# Shikimate kinase and a nanobody: a case study in molecular recognition

The target is shikimate kinase from Peptoniphilus, and the binder is a nanobody.

Target sequence: MKEFREKIDLIDEKIVDLLIERFDLSIKIGSYKKINKLEIENLKREDEIAKSFPDLYKKNIENIYREIFKNSKHMQEKLFAYLDKNIVLIGMPGCGKTTLGEILSKKLKRDFFDTDKEFENLYGSPEEFIIREGLSKFRDIESEILRKFSKNKYGVISTGGGIVERKENLEILKDNSFVYYIDRDTDKLILSGIQPSYKKDLYKLREKRENLYREFSDEIIKNNTDPQEAVGKLIESFNNDILVKARAGVL

Starting nanobody: DVQLVESGGGLVQAGGSLGLSCAASGTTGRILESGWYRQAPGKQREMVATSFRNGRTNYADSAKGRFTISRDNAKNTVYLQMNSLKPEDTAVYYCNYLLYAGGSFYIEYWGQGTQVTVSS

The predicted pose of the binder on its target:
């Protein structure tokens, strides 16, 4: 009796390992389907798999595989709903959010939104607006734009560097976003027209905002070199988070 | 380095007046707005008055009609004239400057604060 139970335990370990591998691949296939606008269900493929089963225990194996197919479809349905979240990029001015966001949106076939560009389209130059109406009014409008963009699904949103100055923006992003802090070393920030005498003040701004960027973000991505490399790391991080959540049953 | 020096605080009886000043030194950029904020014990810092580069001003409801913000651009100094003071005006008063440093870079500077105490 004990010997048979020990043999079954070893076999069950192998079966569980293979199921884990199969479910991991189902997540990867589901992500591919989402990006390429493909349907979850593939009855032809399921029929091909079932036809390959041997005659030994055939009914039993067919019944088990029916449950495997059912669970894989359910997992991919949860994945599709999760992927409807917007990917939001935050970080210091000049950290490359717009460049990364454009590359990322093309690779994932997501719509691209830029809060700074939207402000400019609606109100013109932010500097001139702040001169007329003040920084506080600019921040109010920035939050309104963020709220409008956050209602989209399956998007990429690039934000202004000061989005973290308003705590209400955290609540705006809470339920429908995956937030990436794009971390570029302060000495590598690309700020057109900045006077060199303000380099110390740029470090002070970074120091002020660093904890806010970390509080707002789900993950951090370094962007000190090639934008394509940073996007690759972001996609890898995003896919890994999906896999971790799927394995834990919280997708 | 930008430094803000506040002056003019002190003790005054209810109904009295105080003038605050805040001089900025070390700026090489454009000052877009300047203002006065206050923080009473156990309360959050609140706006009292702001002055924008285009000359427009904004006041908290509690300050309207009693306080006047003004500035001297040649001296990089902002003033707050406070009249008809009430015990509720007791707080540490901070000056604030918003500076445009080029690019998309805006910097806020704060003074160390000056105590205003209004006795009943």
């Amino acid at each position: 009796m004990k010997e048979f139970r020990e043999k079954i335990d070893l076999i069950d370990e192998k079966i569980v390992d293979l199921l884990i591998e199969r479910f991991d691949l189902s997540i990867k296939i589901g992500s591919y389907k989402k990006i390429n606008k493909l349907e979850i269900e593939n009855l032809k493929r399921e029929d091909e798999i079932a036809k390959s089963f041997p005659d030994l225990y055939k009914k039993n194996i067919e019944n088990i595989y029916r449950e495997i197919f059912k669970n894989s479809k359910h997992m991919q349905e949860k994945l599709f709903a999760y992927l409807d979240k917007n990917i939001v990029l935050i970080g210091m001015p000049g950290c490359g959010k717009t460049t990364l966001g454009e590359i990322l949106s093309k690779k994932l076939k997501r719509d691209f939104f830029d809060t700074d560009k939207e402000f400019e389209n609606l109100y013109g130059s932010p500097e001139e607006f702040i001169i007329r109406e003040g920084l506080s009014k600019f921040r109010d409008i920035e939050s309104e734009i963020l709220r409008k963009f956050s209602k989209n699904k399956y998007g990429v949103i690039s934000t202004g560097g000061g989005i973290v100055e308003r705590k209400e923006n955290l609540e705006i992003l809470k339920d429908n976003s995956f937030v990436y802090y794009i971390d570029r070393d302060t000495d590598k920030l690309i700020l057109s027209g900045i006077q060199p005498s303000y380099k110390k003040d740029l470090y002070k701004l970074r120091e002020k905002r660093e904890n806010l960027y970390r509080e707002f973000s789900d993950e951090i991505i370094k962007n000190n070199t090639d934008p394509q490399e940073a996007v690759g790391k972001l996609i890898e991080s995003f896919n890994n988070d999906i896999l971790v959540k799927a394995r834990a049953g919280v997708l | 380095d930008v430094q803000l020096v506040e002056s003019g605080g002190g003790l005054v009886q209810a109904g009295g007046s105080l003038g605050l000043s805040c001089a900025a030194s070390g700026t090489t950029g454009r000052i877009l707005e300047s203002g006065w904020y206050r923080q009473a014990p156990g309360k959050q810092r609140e706006m009292v008055a702001t002055s924008f580069r285009n000359g427009r001003t904004n006041y908290a409801d509690s300050a309207k009609g009693r306080f006047t913000i003004s500035r001297d651009n040649a001296k990089n100094t902002v003033y707050l004239q406070m009249n008809s003071l009430k015990p509720e005006d007791t707080a540490v008063y901070y000056c604030n400057y918003l500076l445009y440093a080029g690019g998309s870079f805006y910097i806020e500077y704060w003074g160390q604060g000056t105590q205003v105490t209004v006795s009943s």

Every structure here, and every effect of a sequence change, is computed from a prediction model's view of the interface; none is measured. Residues are numbered sequentially along each chain as shown.

## CDR1 and CDR3 around target E127 and L135

The first round joins two replacements, E33A/Y100W. In the starting design, binder E33, in CDR1, uses its side chain to hydrogen-bond the backbone of target L135, while Y100, in CDR3, lies against target E127. Alanine removes the acidic group at 33; tryptophan enlarges the aromatic surface at 100. The modelled interface deteriorates sharply, and the starting design is kept. The model does not settle on a reliable placement for the variant, so its new contacts cannot be read. Alanine's inability to replace E33's side-chain hydrogen bond probably contributes, but the pair leaves the two effects entangled.

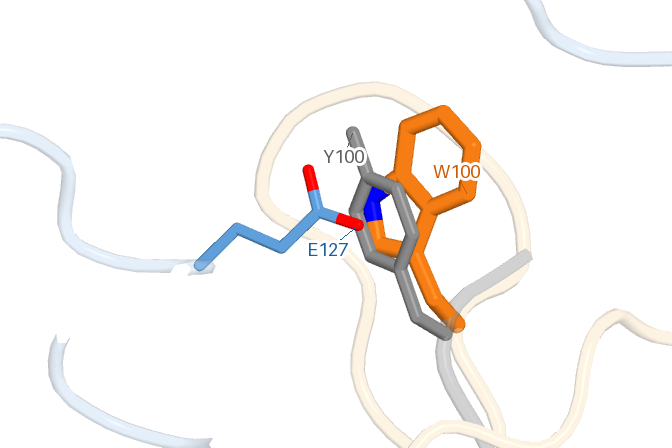
Binder replacement Y100W beside target E127, with the old side chain in gray, the new one in orange and the target residue in blue. Only one of the repeated predictions is pictured each time, with dashes for its possible hydrogen bonds; the discussion ignores those that don't recur across predictions.

The next round stays in CDR3 with L99A/Y106V. L99 rests against target Y198. Y106 does two jobs: its side chain hydrogen-bonds the backbone of target E127, and its ring covers target I130. Both replacements are smaller, and valine has no hydroxyl. Predicted binding is weaker, and neither change is carried forward. The new arrangement is again uncertain. Valine can still offer a greasy surface but not the tyrosine's hydrogen bond, a likely part of the cost, though the loss at L99 could matter too.

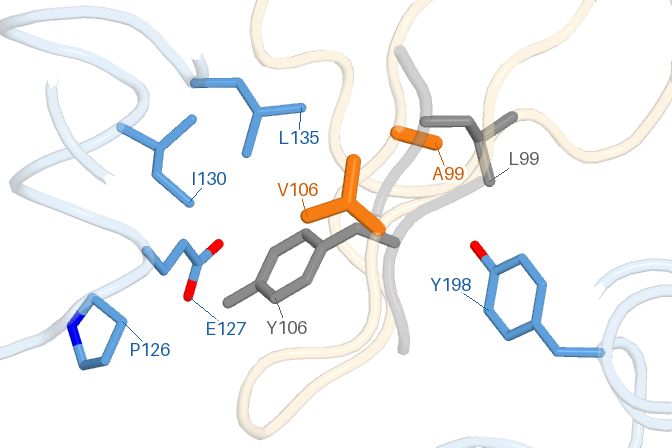
Binder replacements L99A and Y106V near target residues P126, E127, I130, L135 and Y198.

L98F is tried alone. L98, also in CDR3, makes a hydrophobic contact with target L135, and phenylalanine keeps that greasy character while adding bulk. The replacement is disfavored by the calculation, so leucine stays. No dependable pose emerges for F98. Since both residues are hydrophobic, the larger ring may simply fit less well beside L135.

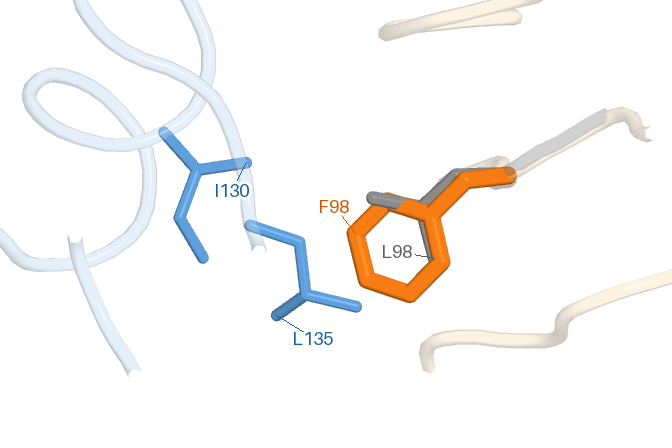
Binder replacement L98F, laid onto the earlier design's pose, near target I130 and L135.

## The middle of CDR3 and the target's 191–194 loop

Two neighbors change in S104L/F105W. S104 only grazes target P93. F105 is much more engaged, contacting target I194, D201, L202 and L205. The replacements put a hydrophobic side chain at 104 and a larger aromatic one at 105. Predicted affinity is lower, and the starting design remains the best design so far. The variant's contacts are not resolved with confidence. Tryptophan's extra size may be hard to accommodate where F105 already meets several residues, but S104L cannot be cleared of blame.

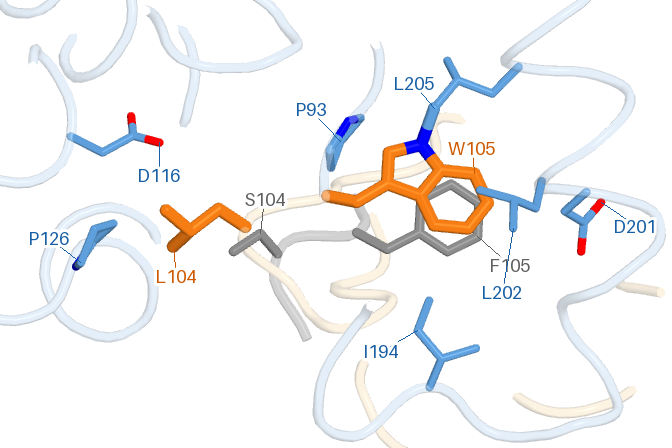
Binder replacements S104L and F105W near target P93, D116, P126, I194, D201, L202 and L205.

L98S/G102A returns to the leucine facing target L135 and adds a change at G102, which sits lightly against target S192, G193 and I194. Serine is smaller and more polar than leucine; alanine adds a methyl group to a glycine. Predicted binding is much weaker, and both changes are dropped. The model gives no trustworthy replacement contacts. Serine's poor match to a hydrophobic neighbor is a plausible reason, but the added methyl at 102 may also contribute.

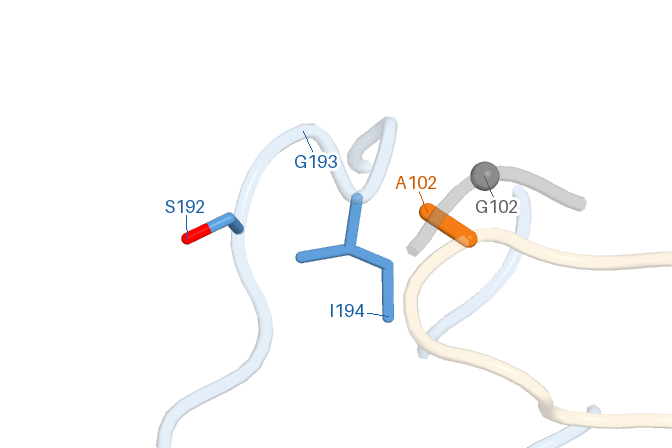
Binder replacement G102A beside target S192, G193 and I194.

The following round, E33D/Y106D, tests two positions seen before. E33 still reaches the backbone of target L135, and Y106 still joins a hydrogen bond to the E127 backbone with contact on I130. Aspartate keeps the charge at 33 on a shorter side chain, whereas at 106 it exchanges an aromatic ring for a small acid. The calculation strongly disfavors the pair, and the starting design survives unchanged. With the pose unsettled, the likeliest explanation is chemical: a charged group is a poor substitute for a ring beside I130. The shorter acid at 33 remains a possible contributor.

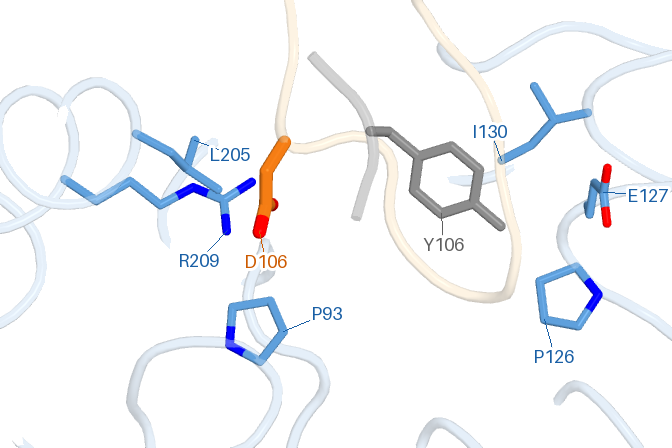
Binder replacement Y106D, laid onto the earlier design's pose, near target P93, P126, E127, I130, L205 and R209.

## CDR1, CDR2 and the target's 130–134 stretch

L32V/A101V trims one hydrophobic residue and enlarges another. L32, in CDR1, touches target I130 and I131. A101, in CDR3, contacts target Y198 and shares a backbone-to-backbone hydrogen bond with target Q195. Predicted binding is essentially unchanged, so the starting design is retained. V32 keeps I131 but loses I130; V101 touches I194 and Y198 without the Q195 hydrogen bond. Elsewhere, S104 and F105 gain contact with P93, and F105 also meets M92, while F105 loses D201 and Y106 loses its hydrogen bond to E127. These gains and losses may offset one another.

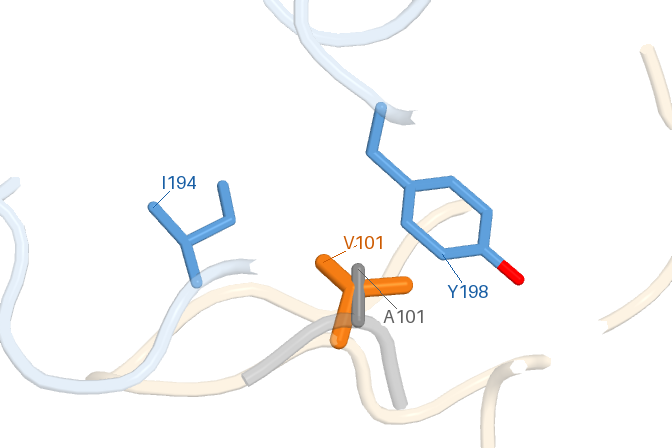
Binder replacement A101V near target I194 and Y198.

CDR2 takes its turn with N54F/R56Y. N54 sits against target I131. R56 forms a salt bridge with target E133 and hydrogen-bonds the backbones of R132 and E133 through its side chain. Phenylalanine brings a large hydrophobic ring to 54, and tyrosine brings an uncharged one to 56. The modelled interface deteriorates markedly, and neither replacement is kept. The variant has no clear predicted placement. Losing the positive charge opposite E133 is the most evident liability, although the bulk at 54 may share responsibility.

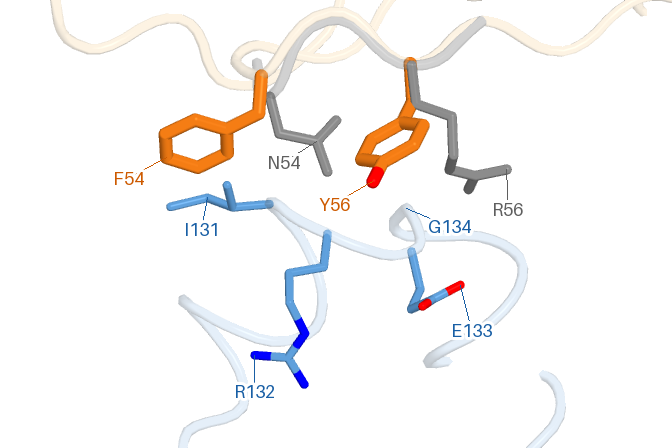
Binder replacements N54F and R56Y, laid onto the earlier design's pose, near target I131, R132, E133 and G134.

## CDR3 facing the target's helices

S104R/F105I revisits the neighboring CDR3 positions. S104 has its slight contact with P93, and F105 has its hydrophobic surroundings at I194, L202 and L205, with D201 close by. The new residues are a long, positively charged side chain and a smaller, branched hydrophobic one. The pair is favored by the calculation and becomes the best design so far. R104 forms salt bridges with target D116 and E120, while I105 contacts P93, L191, L202 and L205. The gain comes even though Y106 loses its hydrogen bond to E127. Opposite charges at 104 offer a sensible explanation, but I105 may also help.

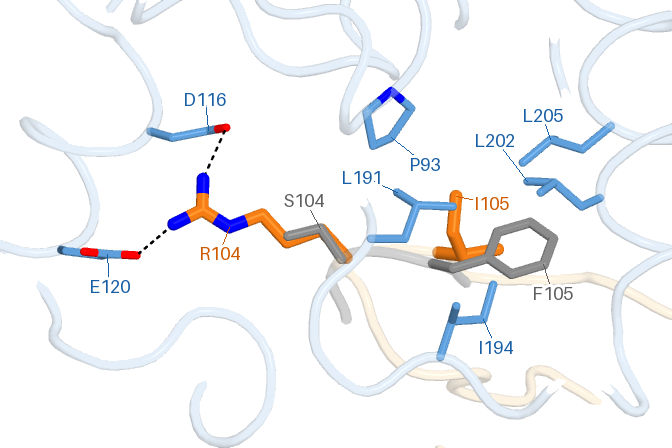
Binder replacements S104R and F105I near target P93, D116, E120, L191, I194, L202 and L205.

On this new background, L99N stands alone. L99 contacts target Y198, and asparagine is polar where leucine is greasy. Predicted affinity hardly moves, and L99 is retained. N99 has only marginal contact with Y198, and T28 in CDR1 loses a hydrogen bond to Q195. The leucine's hydrophobic contact therefore seems to contribute little.

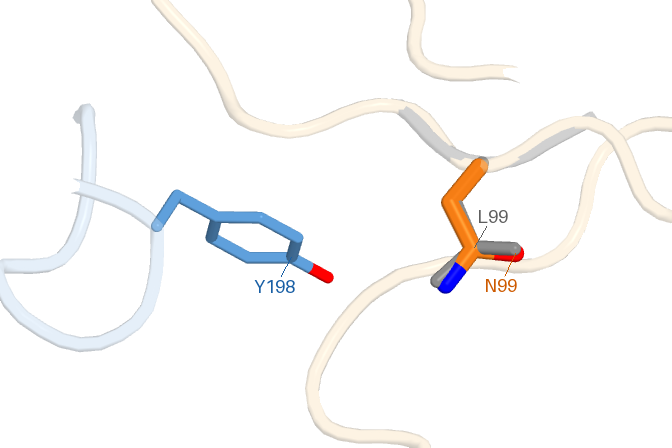
Binder replacement L99N beside target Y198.

A101Y is another single replacement. A101 makes its small contact with Y198 and its backbone hydrogen bond with Q195; tyrosine adds a ring and a hydroxyl. Predicted binding is stronger, and Y101 joins R104 and I105 in the best design so far. The new side chain covers Y198 and D201 and hydrogen-bonds D201, although the Q195 bond disappears. Y106 regains its hydrogen bond to the E127 backbone. T28 now contacts Y198 and hydrogen-bonds D201 instead of Q195 and S197, and G29 loses a backbone hydrogen bond to Y198. Tyrosine's combination of aromatic surface and polar group plausibly suits this mixed patch.

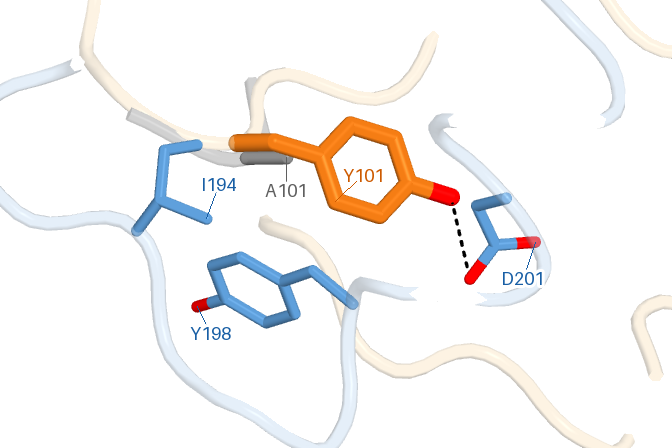
Binder replacement A101Y near target I194, Y198 and D201.

I105L/I107L makes two subtle exchanges between hydrophobic residues of similar size. I105 contacts P93, L191, L202 and L205; I107 contacts D201 and L205. The modelled interface is worse, so both isoleucines stay. L105 keeps L202 and L205 and meets I194, but gives up P93 and L191. L107 retains both of its partners. The changed contacts at 105 may explain the decline, yet the paired design cannot prove it.

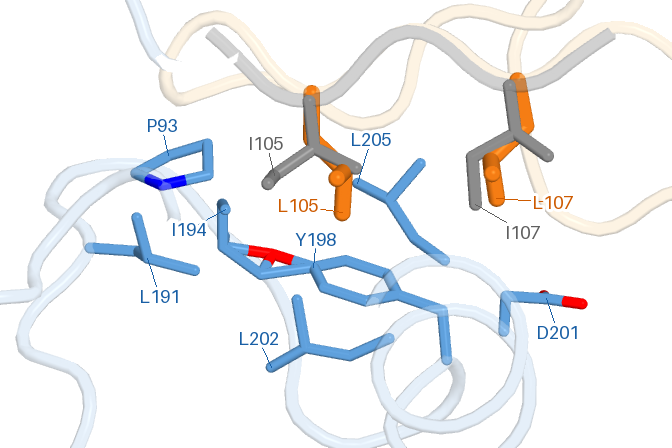
Binder replacements I105L and I107L near target P93, L191, I194, Y198, D201, L202 and L205.

## Charged and greasy contacts across the CDRs

T28K/R53L changes CDR1 and CDR2 together. T28 touches Y198 and hydrogen-bonds D201, while R53 lies against target I131. Lysine introduces a positive charge at 28; leucine removes one at 53. Predicted affinity is higher, and both replacements are carried forward. K28 keeps contact with Y198, forms a salt bridge with D201 and hydrogen-bonds the backbone of S197. L53 still touches I131. G29 regains its backbone hydrogen bond to Y198, while E33 loses contact with G134. The new charge pairing probably helps, but a hydrophobic partner for I131 may help as well.

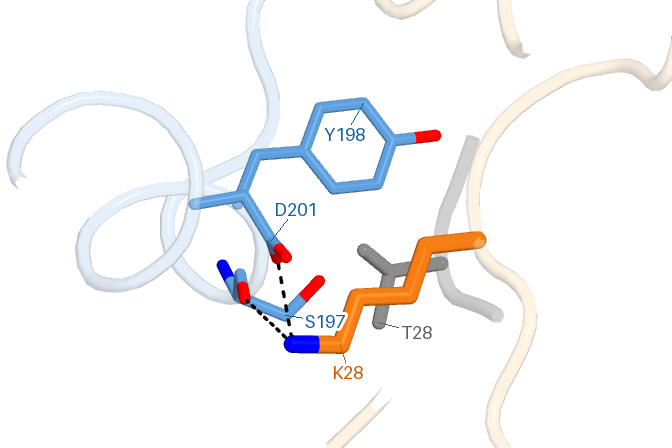
Binder replacement T28K near target S197, Y198 and D201.

L98V isolates a smaller hydrophobic residue at the position facing L135. The prediction shows no meaningful difference, so leucine remains. V98 preserves the L135 contact; D1 gains a salt bridge with target K204, while I105 loses I194. Retained greasy contact may be why the trimmed side chain is tolerated.

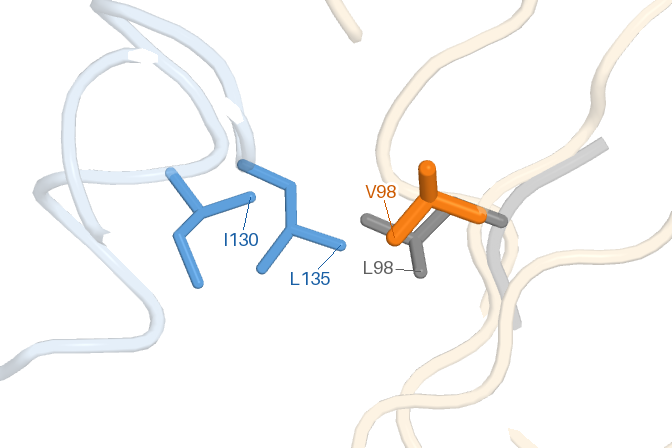
Binder replacement L98V near target I130 and L135.

R56K isolates the CDR2 position facing E133. Both residues are positively charged, and R56 currently forms a salt bridge with that glutamate. Predicted binding is unchanged, and arginine is kept. K56 makes the same salt bridge, suggesting that positive charge matters more here than arginine's particular shape.

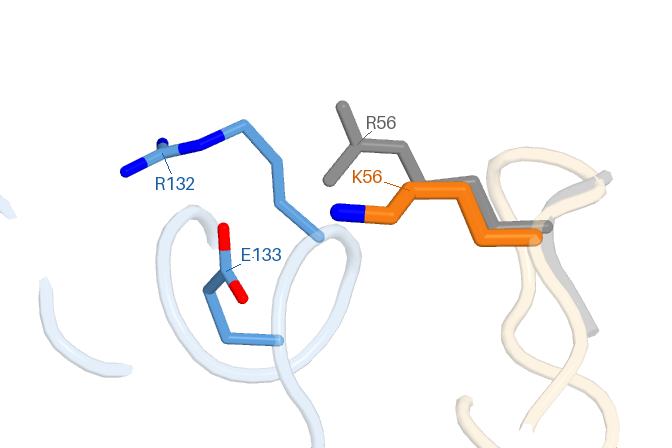
Binder replacement R56K near target R132 and E133.

L98M/R104Y pairs a flexible hydrophobic residue at 98 with an uncharged aromatic one at 104. L98 contacts L135; R104 contacts D116 and forms salt bridges with D116 and E120. The calculation disfavors the pair heavily, and neither change enters the best design so far. M98 keeps L135, while Y104 contacts D116 and P126 and hydrogen-bonds E120. K28 also loses its salt bridge with D201, and L32 loses I130. Giving up positive charge beside two acids is a likely cause, though M98 is not exonerated.

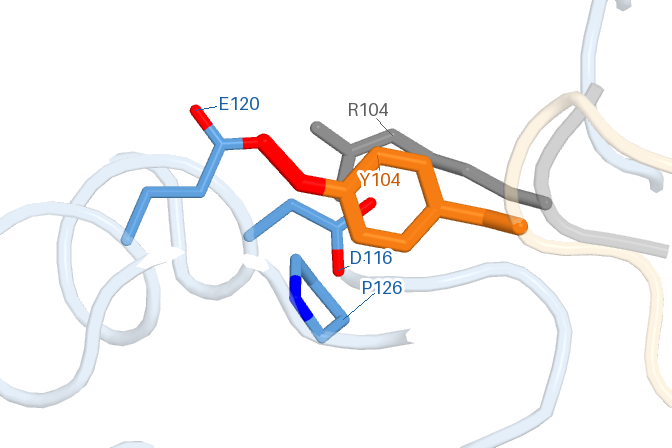
Binder replacement R104Y near target D116, E120 and P126.

The overall best design is therefore the one carrying T28K, R53L, A101Y, S104R and F105I. Its modelled interface is far better than that of the starting nanobody.

Final nanobody: DVQLVESGGGLVQAGGSLGLSCAASGTKGRILESGWYRQAPGKQREMVATSFLNGRTNYADSAKGRFTISRDNAKNTVYLQMNSLKPEDTAVYYCNYLLYYGGRIYIEYWGQGTQVTVSS

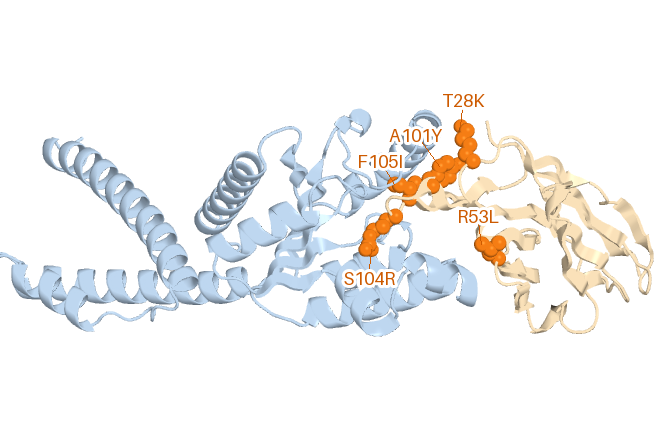
The whole final complex, with the target in pale blue, the binder in pale orange and the side chains that differ from the start as orange spheres.

## What this target wants from a binder

The predictions favor positive charge where the target is acidic: binder position 104 facing D116 and E120, position 56 facing E133, and position 28 near D201. At 56, lysine serves as well as arginine. The cases for 104 and 28 rest on paired changes and are less certain.

Position 101 favors tyrosine, the clearest single gain, against Y198 and D201; valine there, tested only in a pair, brings no improvement. Position 98 favors a modest hydrophobic residue beside L135: leucine and valine perform alike, phenylalanine does worse, and serine and methionine appear only in losing pairs. Isoleucine at 105 belongs to a winning pair, while tryptophan and leucine there belong to losing ones. Leucine at 53 is compatible with I131, but its separate value is unknown.

Keeping E33 and Y106 is prudent, since every pair that alters them loses, though none isolates either. Position 99 looks more permissive, as asparagine is tolerated. Above all, the predictions advise against removing positive charge beside the target's acids or forcing extra bulk against L135.